Side-chain replacements in a minibinder against a Nudix hydrolase domain-containing protein

The target is a Nudix hydrolase domain-containing protein from the Patescibacteria group, possibly a single domain of it.

Target sequence: MNQVVVGIISRETRRGIEYLLLSSKRDFGKFTGFYYPPGGHLENGENEENALVREIKEELRIKVKPINKVAETSSDIKGQLTHWWMCQADTSKIKIQTDEIKNLRWFTREEIIKSKNIWPATKNIFQKYIFDKS

Starting binder sequence: MRRLTEAELNDPAAVLALYESLPPAVRAEYARRIGLAQANGKRPKPGAGDGDEEDEELLARLKDVIREEQAR

In silico complex, binder last:
């Protein structure tokens, strides 16, 4: 089973709470260009918190603080288990550090609910565990 | 690799069973073609969600790859 961590990162602005999502340049068929949280794969023997810190620093050059896990999801076809975490970060100096990222964007709650270009599993996690808790 | 009939191509279980039975190098090439791996063989970043709609798209793409290979 391939294990993955993703970090839900927020900031407060005049528009309210915004969440950091990114999209990939990769061909995902009808989901090409769709948005999801930053993250990456666990390495052998690595715990989830260390993987989050390492992967998001590699992608975006920011240091995140993992706060709590909110959900797990799985896909039999991918052989994948995804661990979803709330994270804090100073996001003032984000810098994209990989050629794989197409866009990086801050989304409000309303934008996540309404946008048609966010992965369905991501929308479900936000609705079920982020928005419905507040 | 065994050749699937049209009925089997329209059966998600048969398509997945074929994919899982492929030799590692062939499975890696198929994974690259459906977006599960980069061209350099690395595992994909976790962009794809783990949901029914996402899995349906992956199965559809895998079916297309199998048809392309069987037509060669």
């Amino acid at each position: 089973m391939n294990q993955v961590v993703v970090g839900i990162i927020s900031r407060e602005t005049r528009r309210g709470i915004e969440y950091l999502l990114l999209s990939s340049k990769r061909d995902f068929g009808k989901f090409t260009g769709f948005y999801y949280p930053p993250g990456g794969h666990l390495e052998n023997g690595e715990n989830e918190e260390n993987a989050l810190v390492r992967e998001i620093k590699e992608e975006l050059r920011i240091k995140v603080k993992p706060i709590n896990k909110v959900a797990e999801t799985s896909s039999d076809i991918k052989g994948q288990l995804t661990h979803w975490w709330m994270c804090q970060a100073d996001t003032s100096k984000i810098k994209i550090q990989t050629d794989e990222i197409k866009n990086l964007r801050w989304f409000t709650r309303e934008e996540i609910i309404k946008s048609k270009n966010i992965w369905p599993a991501t929308k479900n996690i936000f609705q079920k565990y982020i928005f419905d808790k507040s | 690799m065994r050749r699937l009939t049209e009925a089997e191509l329209n059966d998600p279980a048969a398509v997945l069973a074929l994919y899982e039975s492929l030799p590692p190098a062939v499975r890696a090439e198929y994974a690259r073609r459906i977006g599960l791996a980069q061209a350099n063989g690395k595992r994909p970043k976790p962009g794809a969600g783990d949901g029914d709609e996402e899995d349906e798209e992956l199965l559809a793409r895998l079916k297309d790859v199998i048809r392309e290979e069987q037509a060669r």

All structures and outcomes described here come from computational prediction, and no binding has been measured.

The first variant carries D50->K + R61->Q. Binder loop residue D50 hydrogen bonds to target T73, Q80 and T82 and forms a salt bridge with K78, while helical R61 pairs with target D27. Predicted affinity falls sharply, and the binder cannot be placed reliably. Reversing a charge near K78 and removing the partner of D27 are both plausible causes.

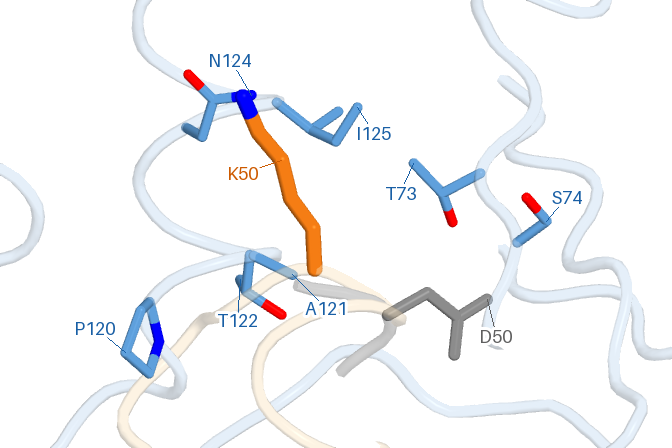
D50->K, overlaid on the earlier pose near target T73, S74 and T122, with the old side chain gray, the new one orange and target residues blue. Dashes in these pictures mark polar contacts in a single prediction; the description keeps to bonds found in a majority of the models.

In A37->H + D55->M, the binder's loop residue A37 starts with a backbone hydrogen bond to target R26, and helical D55 hydrogen bonds to target S75 beside I77. The pair is predicted to be strongly deleterious, leaving no dependable model of the complex. Methionine is a poor substitute for a carboxylate as a hydrogen bond acceptor, although H37 may also contribute.

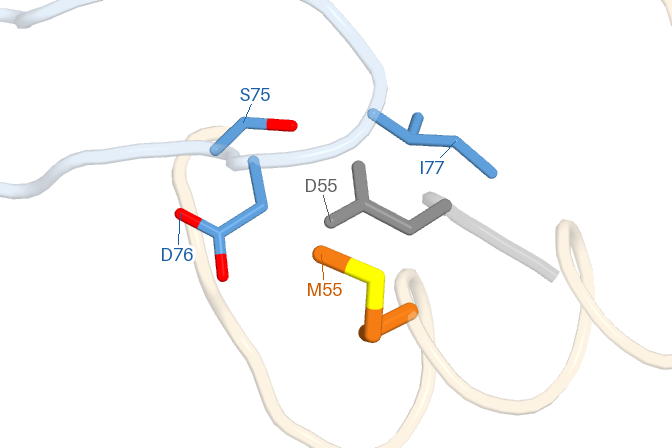
D55->M beside target S75, D76 and I77.

E54->W + D55->A alters neighbors in the binder's fourth helix. E54 lies against target F31, W119 and P120 and hydrogen bonds to the A121 backbone, while D55 engages target S75. This variant scores far below the starting design, and its binding mode is uncertain. Neither new side chain can accept the original hydrogen bonds, which may explain the loss.

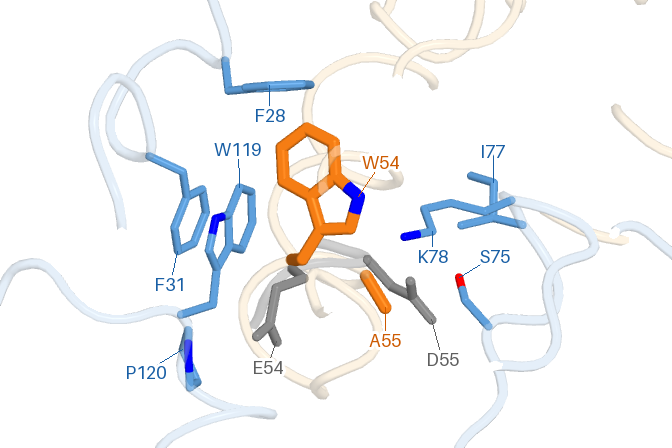
E54->W + D55->A with target F31, S75, I77, W119 and P120.

P44->E + D50->P changes the binder loop where the P44 backbone bonds to target H41 and D50 reaches target T73, K78, Q80 and T82. The combination is expected to reduce affinity greatly, and no reliable placement emerges. Besides removing the carboxylate at 50, moving a proline probably changes the shapes the loop can adopt.

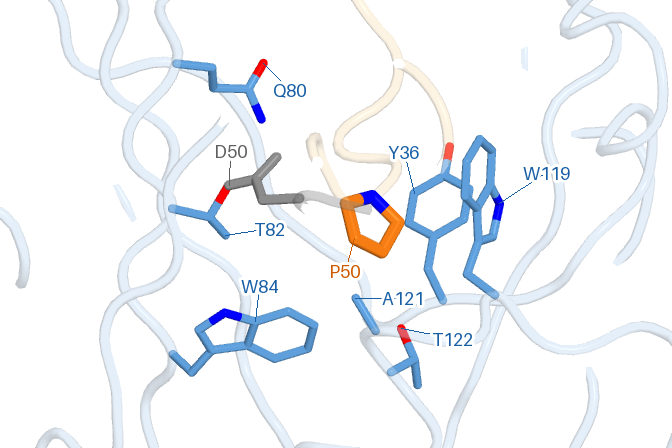
D50->P near target Q80, T82, W84 and T122.

K45->Y + D52->E replaces a binder loop lysine that forms a salt bridge with target E55 and a helical aspartate with no lasting target contact. Predicted affinity rises, and this variant becomes the current lead. Y45 rests against target F28, K78 and W119, and its backbone hydrogen bonds to Q80, while E52 stays unengaged. Binder R43 gains bonds to target R26 and E59, and binder P46 leaves target V4 and G40. A ring plausibly suits this aromatic patch, although the two replacements are not tested separately.

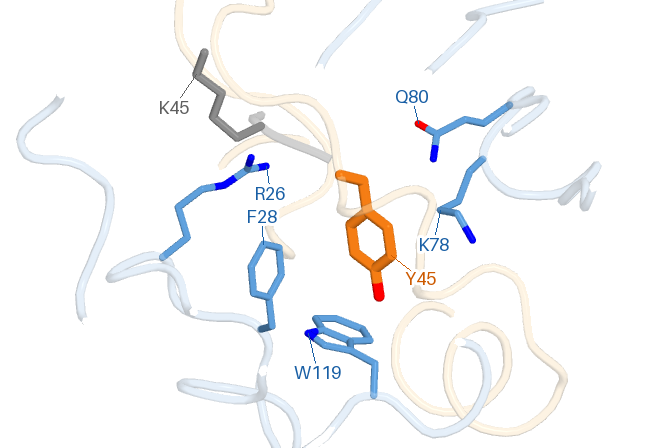
K45->Y among target F28, K78, Q80 and W119, with the old binder overlaid on the new pose.

A48->Y + D55->Q is made on that lead. There, binder loop residue A48 fits against target Y36 and W84 and bonds to T122 through its backbone, while D55 engages target S75, I77 and K78. The variant scores below the current lead. The binder shifts, Y48 moves to target F28, W119 and K78, and Q55 touches S75 and bonds to the D76 backbone without the K78 salt bridge. Tyrosine may be too large for the alanine site, and the lost charge may add to the cost.

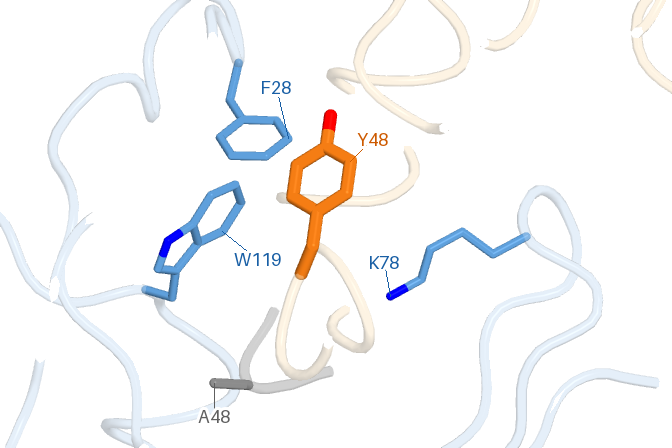
A48->Y near target F28, K78 and W119, with the old binder overlaid on the new pose.

E54->F + R61->W puts aromatic rings on the binder's fourth helix, where E54 bonds to the target A121 backbone and R61 pairs with target D27. This is predicted to destabilize the complex severely, and the binder's position becomes unclear. Although both sites border target phenylalanines, nonpolar contact apparently cannot replace the polar bonds.

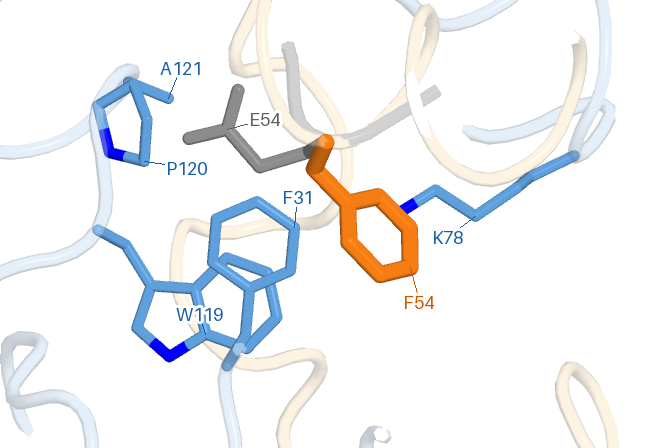
E54->F with target F31, W119, P120 and A121.

In E20->K + Q38->D, the binder's E20, in the second helix, has no persistent target contact, and loop residue Q38 touches target R26 and hydrogen bonds to E100. The pair is expected to enhance affinity and is carried forward. K20 forms a salt bridge with target D76, whereas D38 only grazes R26. Some contacts disappear, including the bond from binder D50 to target T73. Both new charges complement nearby target charges, a likely source of the gain.

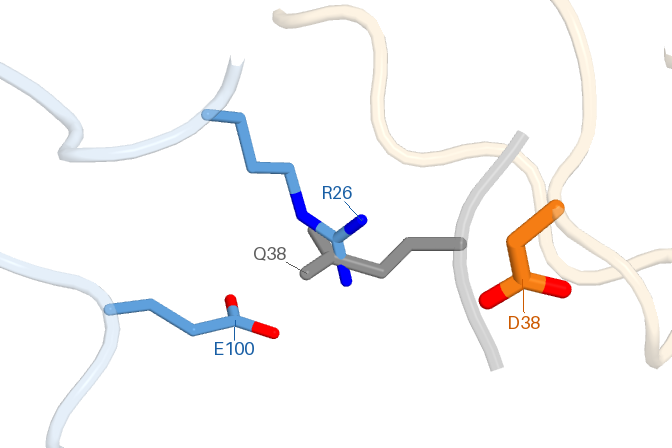
Q38->D with target R26 and E100.

L36->Y + D55->P replaces a binder loop leucine lying against target K78 and the aspartate that engages target S75, I77 and K78. Predicted affinity drops steeply, with no trustworthy arrangement of the two chains. Proline removes the carboxylate and may distort the helix, while the effect of the bulkier Y36 cannot be separated out.

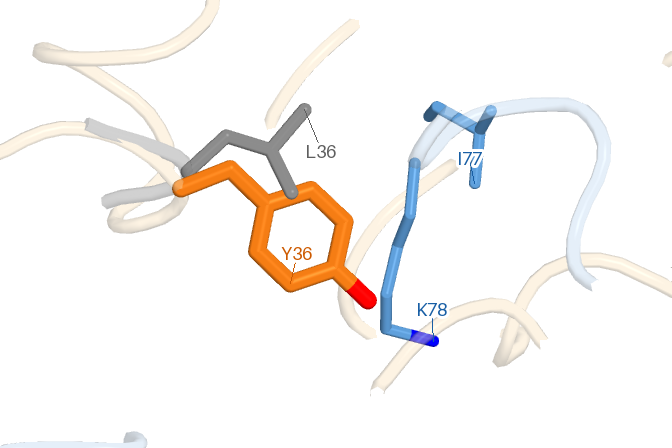
L36->Y, overlaid on the earlier pose beside target I77 and K78.

M1->P + A37->L involves two binder loop residues that make no steady target contact in the current lead. The change is predicted to be beneficial, and the variant takes over as the current lead. Neither new residue engages the target. Elsewhere, binder R43 gains contact with target N2 and H41, while binder G49 loses its bond to target K78 and binder D50 leaves target S74. These contacts do not clearly explain the improvement.

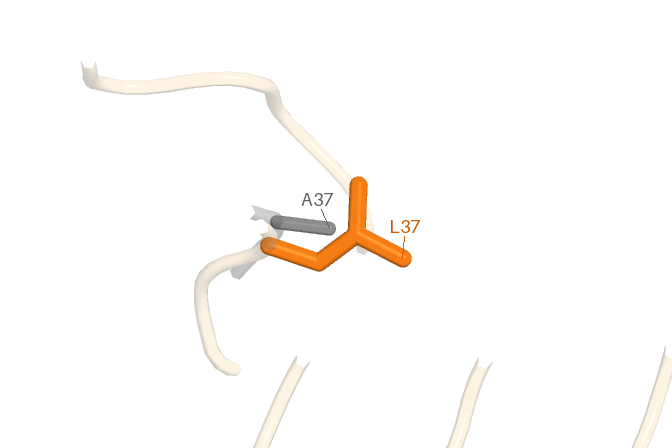
A37->L, with no target residue close enough to be drawn.

K63->R + E68->A changes two residues of the binder's fourth helix that lie clear of the target. The result is predicted to be neutral, and the current lead is kept. R63 and A68 also make no lasting contact, consistent with a tolerant surface outside the interface.

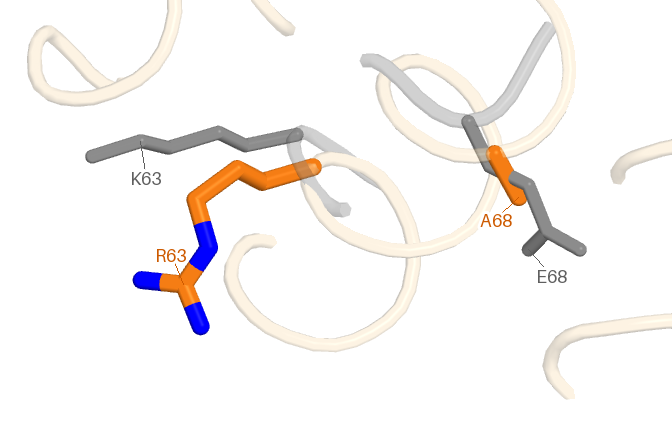
K63->R + E68->A, with no target residue close enough to be drawn.

In L16->F + P46->A, the binder's helical L16 touches target D76 and I77, and loop residue P46 nestles among target F28, Y36 and W119. The variant scores far below the current lead. The binder moves, F16 retains only I77, and A46 merely brushes target V6, K78 and Q80. Binder Y45 also leaves target F28, K78 and W119 for Y36. The proline ring probably both fills the aromatic site and positions its neighbor, though F16 could share responsibility.

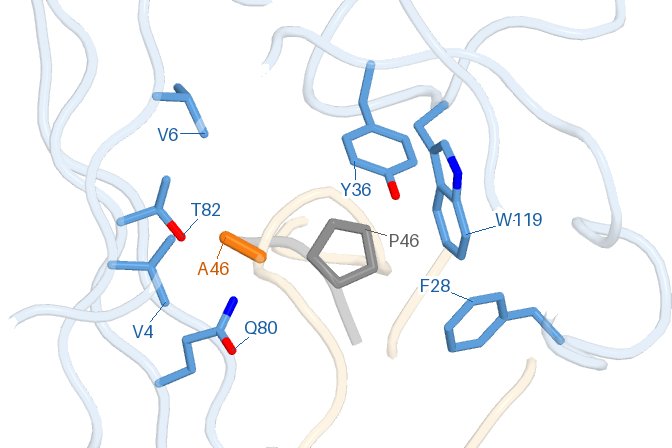
P46->A with target V6, F28, Y36, Q80 and W119.

Y45->D + E53->V replaces the binder tyrosine set against target F28, K78 and W119 and a helical glutamate touching target P120. The pair is expected to reduce affinity. D45 hydrogen bonds to target H41 instead, V53 still touches P120, and binder A48 loses its backbone pairing with target T122. A small charged group is probably a poor exchange for a ring on the aromatic patch.

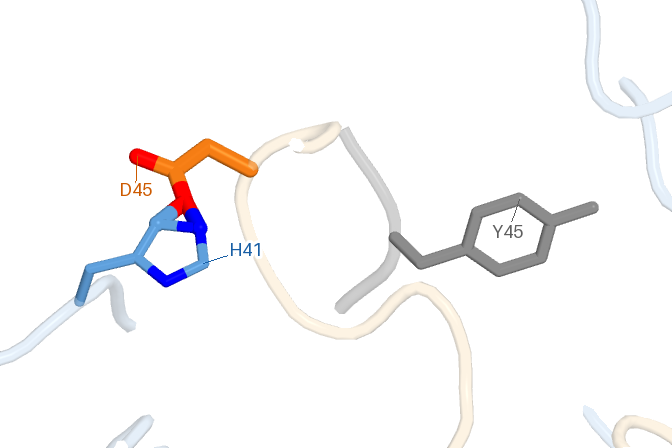
Y45->D beside target H41, with the old binder overlaid on the new pose.

R43->P + E54->D acts on both the loop and the fourth helix of the binder. R43 contacts target N2 and bonds to H41 and the K78 backbone, while E54 spans target F31, W119, P120 and A121. Predicted affinity falls. The binder shifts, and P43 makes only a backbone bond to target R26. D54 keeps W119 and the A121 bond but loses F31 and P120, and binder K20 loses its salt bridge with target D76. Aspartate may be too short here, and proline lacks arginine's reach and hydrogen bond donors.

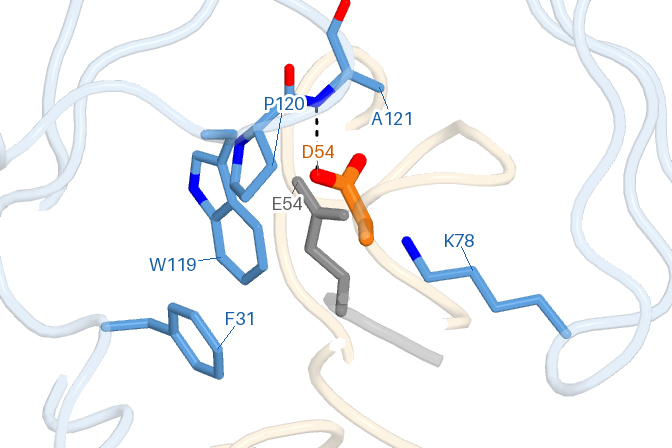
E54->D with target F31, W119, P120 and A121.

E53->D + L62->Y modifies the binder's fourth helix, where E53 rests on target P120 and L62 only skims target I77. The variant is predicted to be deleterious. D53 still touches P120, Y62 has no stable target contact, and binder Y19 and G49 gain contacts with target I77 and K78, respectively. The contacts offer little explanation, though aspartate generally favors helices less than glutamate does.

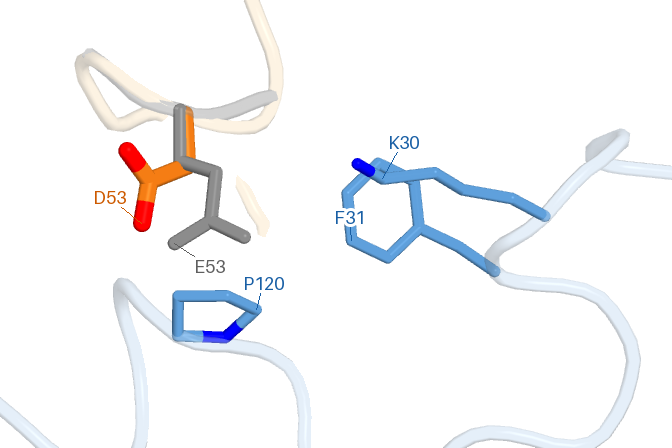
E53->D near target K30, F31 and P120.

Y45->A + E54->V removes the binder ring lying on target F28, K78 and W119 and the carboxylate bonded to the target A121 backbone. This is predicted to destabilize the complex strongly. A45 touches target Y36 instead, V54 keeps F31, W119 and P120 but loses A121, and binder P46 leaves target F28. Losing aromatic contact and a polar anchor together likely accounts for the size of the effect.

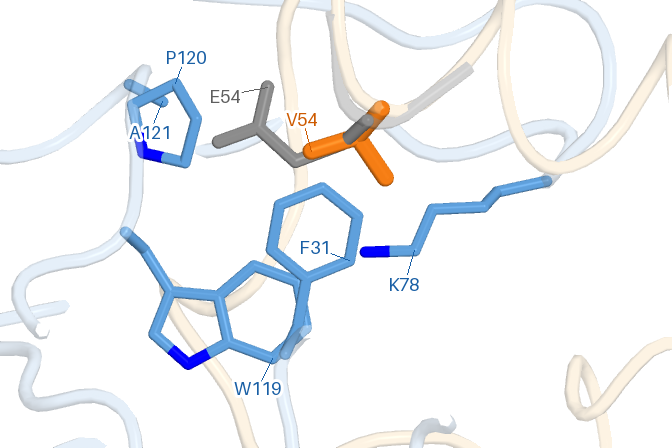
E54->V with target F31, W119, P120 and A121.

The best design combines K45->Y + D52->E, E20->K + Q38->D and M1->P + A37->L. It scores far above the starting design, and its interface is predicted with confidence, including a salt bridge between binder D38 and target R26.

Final binder sequence: PRRLTEAELNDPAAVLALYKSLPPAVRAEYARRIGLLDANGKRPYPGAGDGEEEDEELLARLKDVIREEQAR

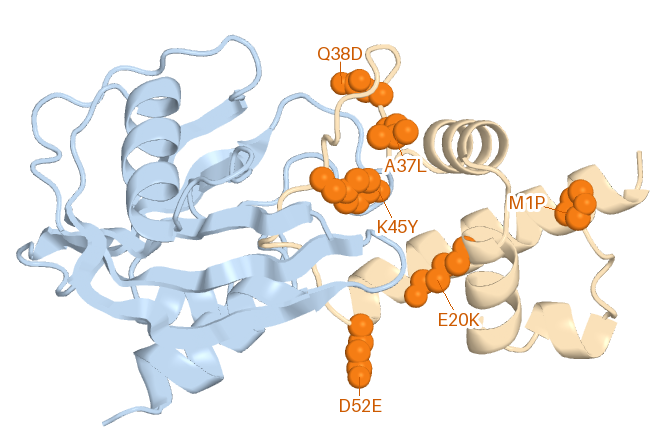
The final complex, with the target pale blue, the binder pale orange and side chains that differ from the start as orange spheres.

The predictions favor a binder loop that presents rings to the target's aromatic patch, with Y45 against F28 and W119 and P46 against F28, Y36 and W119. They also favor a small residue at binder position 48, beside target Y36, W84 and T122, and a long hydrogen bond donor at 43. Acidic side chains appear to anchor the interface: binder D50 at target K78, Q80 and T82, binder E54 at the target A121 backbone, and binder D55 at target S75 and K78. Binder K20 and D38 complement target D76 and R26, while the binder's leucines 16, 36, 58 and 59 cover target I77.

The predictions disfavor removing the carboxylates at binder positions 50, 54 and 55, shortening E54, enlarging A48, or giving up the rings at 45 and 46. Both variants that replace binder R61 also fare poorly, although it has no steady contact in the final model. Because every variant carries two replacements, each single-position preference remains an inference.